Side-chain substitutions in a minibinder against a DUF3791 domain-containing protein

The target is a DUF3791 domain-containing protein from Bacteroidales.

Target sequence: MSRTEKSKLDFTVALIAEFASAYKLKQKQAFNYLNRFKGIQFLHKHYEVLHTQSFEDVIESLVMVCRNNGGQLA

Starting binder sequence: SEANELRLALEDLLRRDDALIAVSEEPEEDREDGRRYNREIRSRLEVVRATGSAPPEELWFLRPNYATVAPYVARVEEAEAARRAQ

Every structure and outcome described here is a computational prediction rather than a measurement.

1. The first variant carries F61Y, which adds a hydroxyl to an aromatic ring in the binder's third helix. Its parent, the starting design, has no reliable placement on the target, so F61 has no assignable partners. The variant underperforms in silico and is set aside. Its placement is also uncertain, and no contact explains the result.

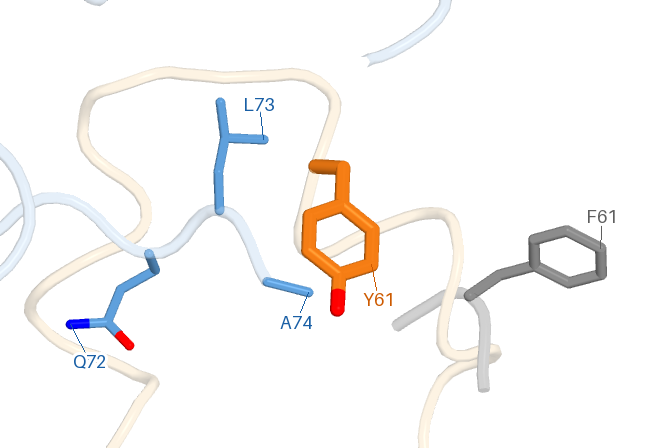
Binder substitution F61Y with target Q72, L73 and A74, the parent overlaid on the variant's pose; the old side chain is gray, the new one orange and the target's residues blue. Each close-up shows one of several predicted models, with close polar atoms joined by dashes; only those that persist from model to model count as bonds in the text.

2. I21D exchanges a branched hydrocarbon in the binder's first helix for a short acid. What I21 touches in the parent is unknown. The substitution is predicted to diminish binding. No dependable complex emerges, but aspartate is a poor helix former and costly to bury, so the penalty may arise within the binder's own fold.

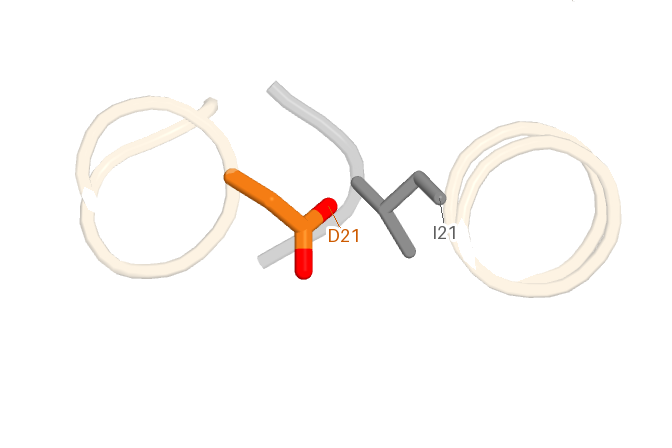
Binder substitution I21D, with the parent overlaid on the variant's pose and no target residue near enough to draw.

3. In the binder's second helix, D30E lengthens an acidic side chain, one without established target contacts, by a methylene group. Predicted binding is essentially unchanged, and the parent is retained. The docking remains unresolved, though a neutral result is plausible for a substitution that preserves charge.

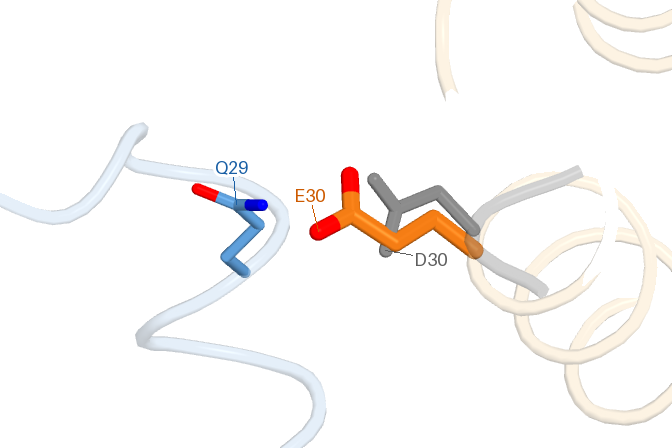
Binder substitution D30E with target Q29, the parent superimposed on the variant's pose.

4. W60S replaces an indole in the binder's third helix with a small polar group. The parent's model is too uncertain to say what W60 touches. The result is a predicted loss. S60 cannot be placed reliably either; the removal of so much nonpolar surface is a possible cause.

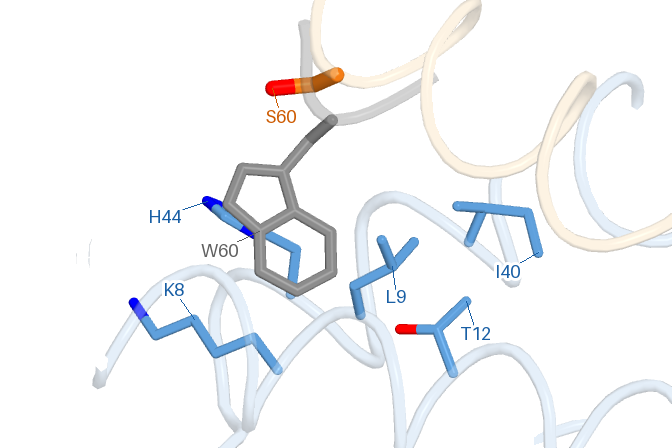
Binder substitution W60S with target K8, L9, T12, I40 and H44.

5. E57R reverses a charge in the same helix, at a glutamate whose partners are undetermined. Against the parent, this variant underperforms in silico. It has no trustworthy binding geometry, so the effect of charge cannot be separated from that of arginine's greater length.

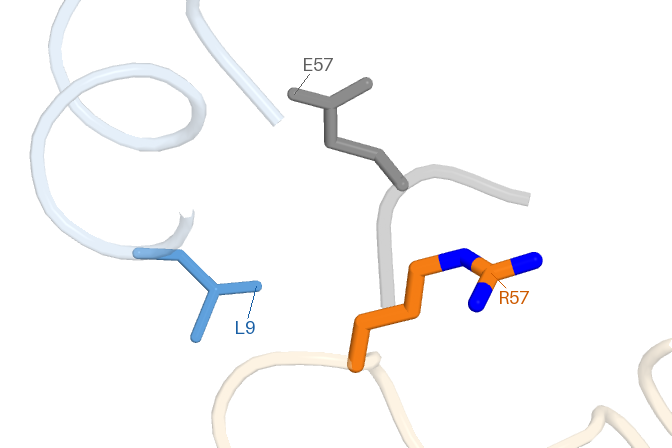
Binder substitution E57R with target L9, the parent overlaid on the variant's pose.

6. E40I puts a nonpolar, β-branched residue into the binder's second helix, replacing a glutamate with no defined contacts. A predicted loss follows. Isoleucine gives up side-chain hydrogen bonding, but the complex is still too uncertain to show whether that matters.

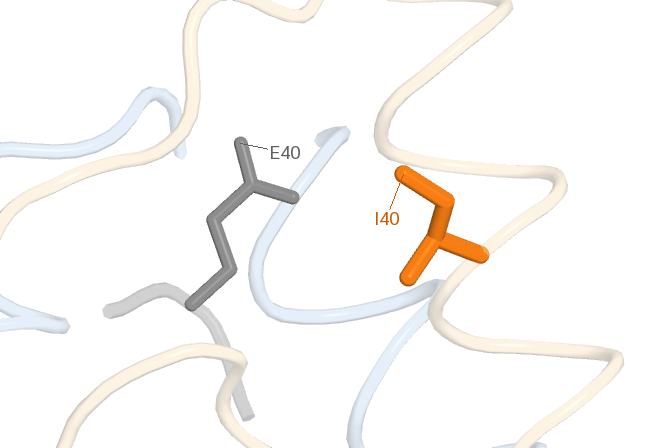
Binder substitution E40I, with the parent superimposed on the variant's pose and no target residue within drawing range.

7. Y37F removes the hydroxyl from a tyrosine in the binder's second helix and keeps the ring. The tyrosine's position relative to the target is unsettled in the parent. This change is predicted to diminish binding. The variant also lacks a credible docking, which leaves the cause open.

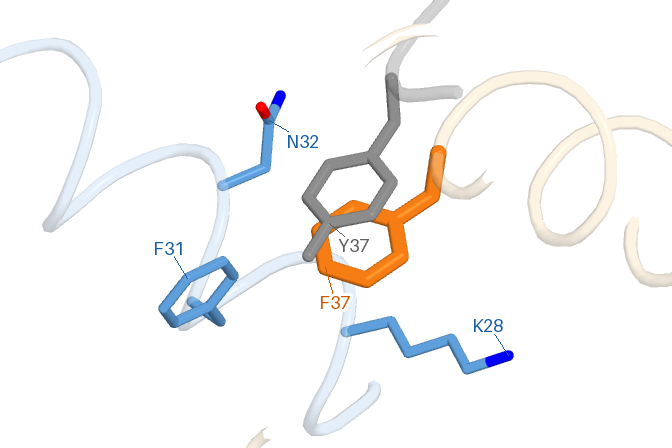
Binder substitution Y37F with target K28, F31 and N32.

8. E26P introduces proline into a binder loop, where no target partner can be assigned to the glutamate. The variant underperforms in silico. Proline both removes a charge and restricts the backbone, and without a reliable complex either effect could be responsible.

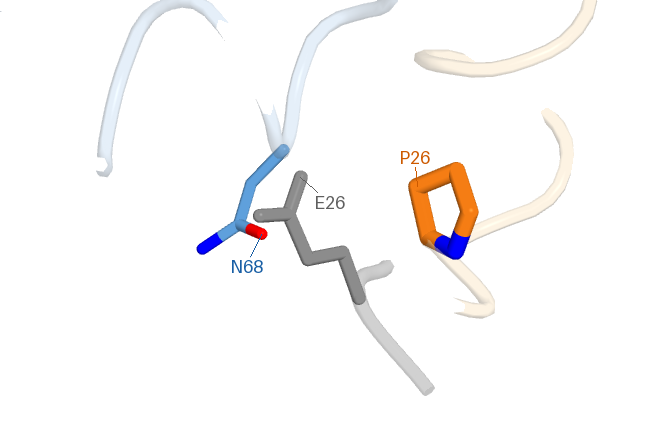
Binder substitution E26P with target N68, the parent overlaid on the variant's pose.

9. R44Y trades a flexible cation in the binder's second helix for a neutral aromatic ring. The arginine's contacts are unknown. The computed outcome is a loss relative to the parent. The binder's orientation stays uncertain and offers no structural explanation.

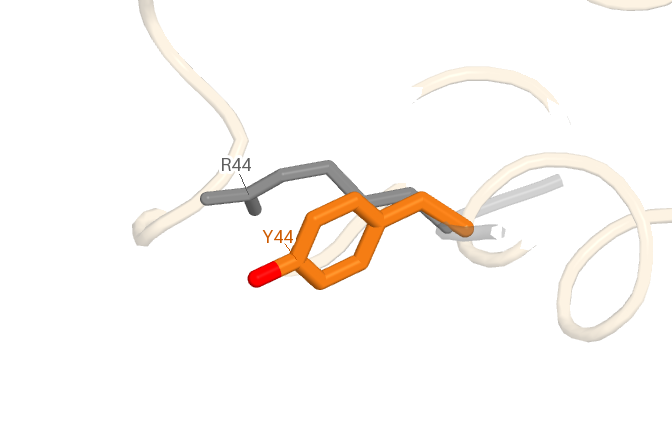
Binder substitution R44Y, with the parent laid over the variant's pose and no target residue close enough to show.

10. D30Y returns to binder position 30, still an aspartate without assignable partners, and installs a bulky phenol. Binding is predicted to diminish. No dependable contacts appear for Y30. Since glutamate is tolerated here and tyrosine is disfavored, the position may prefer an acid or a less bulky side chain.

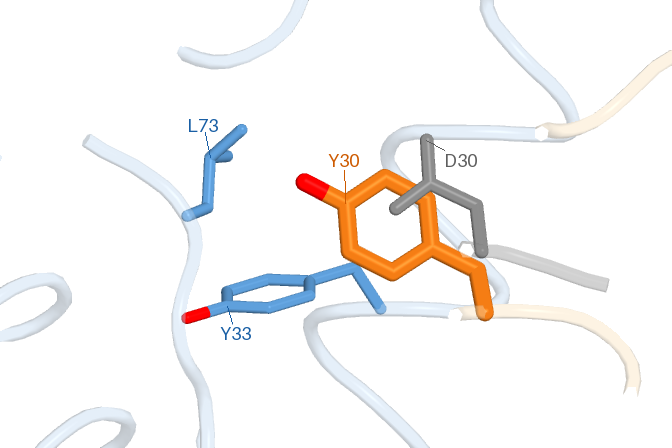
Binder substitution D30Y with target Y33 and L73, the parent superimposed on the variant's pose.

11. P64L replaces a proline in the binder's third helix with leucine. The parent is still the starting design, so P64 has no defined contacts. The substitution is predicted to boost binding greatly, and the variant becomes the parent. The binder now adopts a well-defined pose, with L64 nestled against target L9, T12, I16, F31 and I40. Two effects probably combine. Leucine supplies a hydrocarbon side chain that can cover this largely nonpolar patch, and it restores the backbone amide hydrogen that proline lacks, which should steady the helix that presents it.

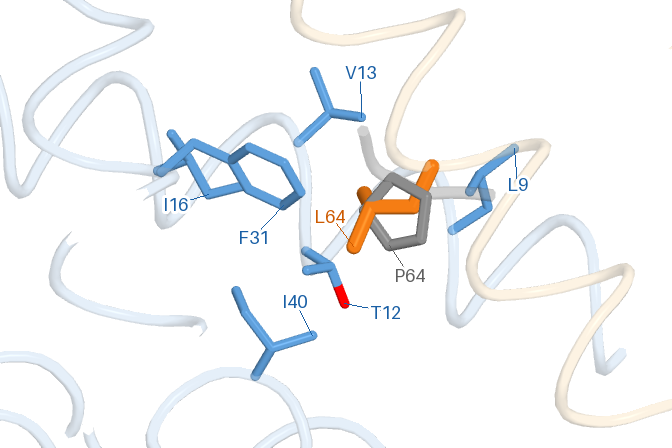
Binder substitution P64L with target L9, T12, V13, I16, F31 and I40.

12. Y72E places an acid two turns farther along the third helix, where the parent's tyrosine makes no consistent contact with the target. The variant outperforms the parent in silico by a wide margin, and P64L+Y72E is carried forward. E72 lies against target K26 and Q27 and hydrogen-bonds to the backbone of target Q27 and K28. Elsewhere, binder R63 now meets target L9, and binder T68 meets target Q27. Target Q27 and K28 sit where a loop gives way to a helix, and the first turn of a helix exposes amide groups that lack their usual partners. A carboxylate suits such a site, especially with lysines nearby, so E72 probably provides a polar anchor to complement the nonpolar one at L64.

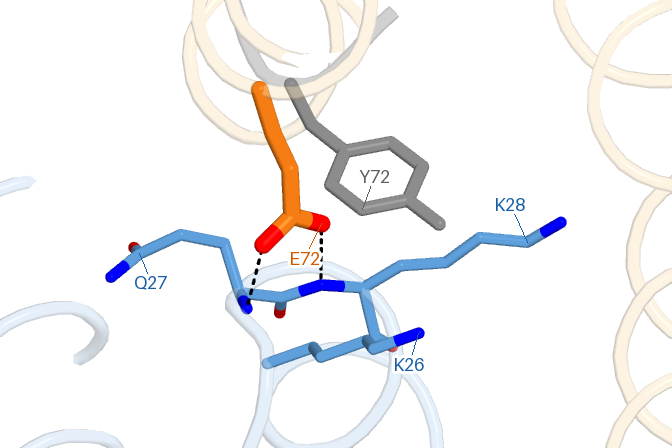
Binder substitution Y72E with target K26, Q27 and K28.

13. L64F enlarges the binder side chain that, in the current parent, touches target L9, T12, V13, I16, F31 and I40. The outcome is a large predicted loss, and leucine stays. F64 reaches the same target residues, but its neighbors are affected: binder W60 loses contact with target K8 and L9, while binder R63 leaves target L9 and forms a salt bridge with target E5. The larger, rigid ring probably props the helix away from part of the surface, at a cost that the new salt bridge does not repay. A residue can thus keep all its own partners and still disturb the surrounding fit.

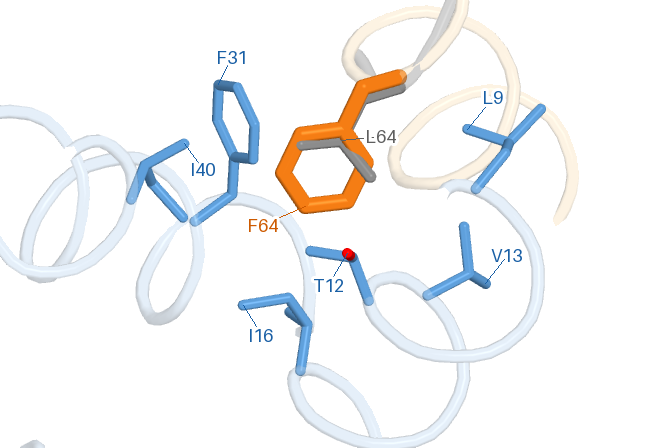
Binder substitution L64F with target L9, T12, V13, I16, F31 and I40.

14. E72H puts an imidazole in place of the binder carboxylate that rests against target K26 and Q27 and accepts hydrogen bonds from the backbone of Q27 and K28. The substitution is predicted to diminish binding sharply, so the parent stands. H72 holds no persistent target contact, and binder L64 loses touch with target V13, although binder D30 gains a hydrogen bond to target Q29. Histidine, like the original tyrosine, is a ring without negative charge. The two results suggest that the site calls for the charge and geometry of a carboxylate, and that hydrogen-bonding ability alone is insufficient.

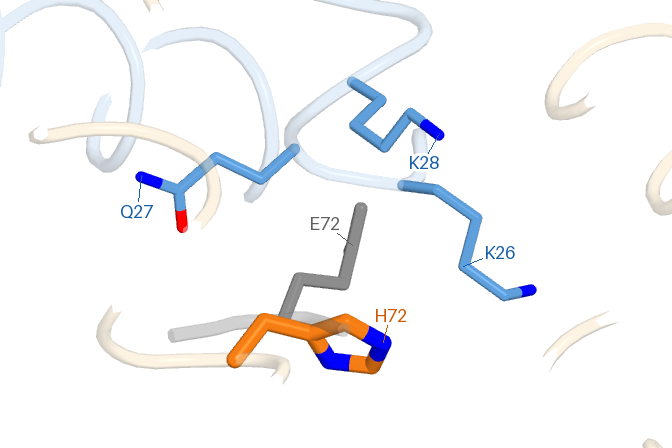
Binder substitution E72H with target K26, Q27 and K28.

15. Y37L substitutes an aliphatic side chain for the second-helix tyrosine, which now lies against target K28, F31 and N32. This yields a predicted gain, and Y37L+P64L+Y72E becomes the parent. L37 keeps the same partners, and new contacts form around it: a backbone hydrogen bond links binder D33 with target N32, binder E40 hydrogen-bonds to target N35, and binder F61 reaches target I40. The smaller residue probably lets the surfaces settle closer together. Y37F underperforms, which points to size and shape more than removal of the hydroxyl, though that comparison involves a different parent.

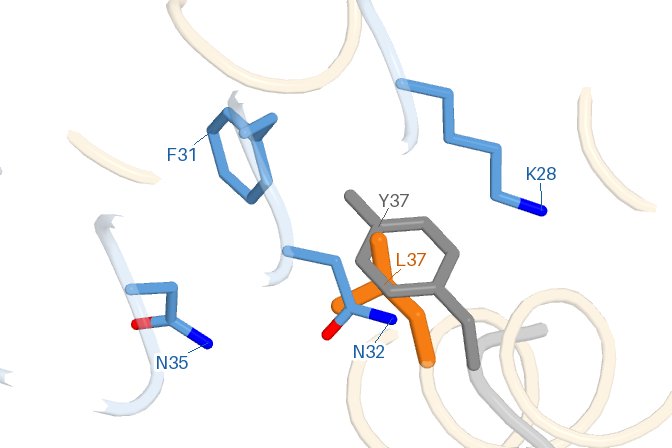
Binder substitution Y37L with target K28, F31, N32 and N35.

16. L64K places a long, amine-tipped side chain where the binder's leucine contacts target L9, T12, V13, I16, F31 and I40. The variant underperforms severely in silico and is not kept. The binder no longer has a reliable placement, as is also the case with proline here. The likely reason is that lysine's charge would have to shed its water to enter a nonpolar patch that offers little in return.

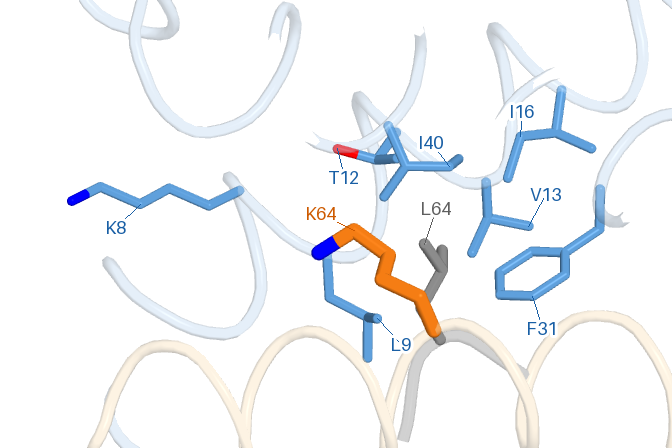
Binder substitution L64K with target K8, L9, T12, V13, I16, F31 and I40.

The best design in the series is Y37L+P64L+Y72E, which far outperforms the starting design in silico and has a confidently modelled interface.

Final binder sequence: SEANELRLALEDLLRRDDALIAVSEEPEEDREDGRRLNREIRSRLEVVRATGSAPPEELWFLRLNYATVAPEVARVEEAEAARRAQ

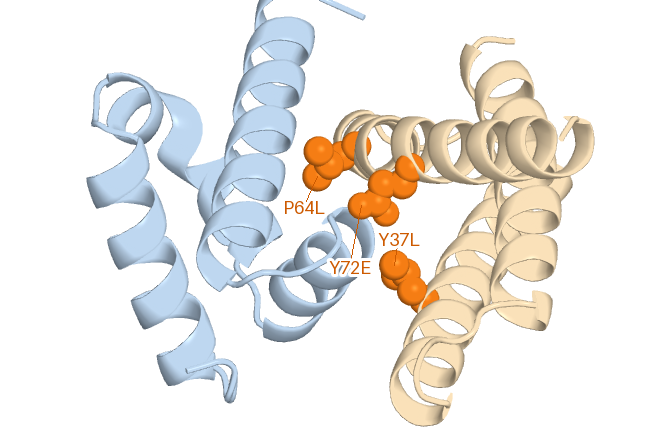
The whole final complex, with the target pale blue, the binder pale orange and the side chains that differ from the start as orange spheres.

Against this target, the predictions favor a helix bearing two anchors. Binder position 64 is best served by a medium-sized aliphatic residue, leucine among those tried, on the patch formed by target L9, T12, V13, I16, F31 and I40. Position 72 favors glutamate, which in the final model lies beside target K26 and hydrogen-bonds to the backbone of target Q27. On the binder's second helix, position 37 favors leucine over tyrosine against target K28, F31 and N32.

The predictions also favor keeping the residues around these anchors. In the final model, binder W60 covers target K8, L9, T12, I40 and H44, and binder F61 meets target F31, N35 and I40. Among the binder's acids, E57 touches target H44, E40 hydrogen-bonds to target N35, and D17 and E26 form salt bridges with target K28 and K26, respectively. These roles are consistent with the predicted losses at positions 26, 40, 57, 60 and 61, although those variants lack reliable poses and D17 is untested. The choices most clearly to avoid are proline, lysine or a bulky phenyl ring at position 64, and tyrosine or histidine in place of the carboxylate at position 72.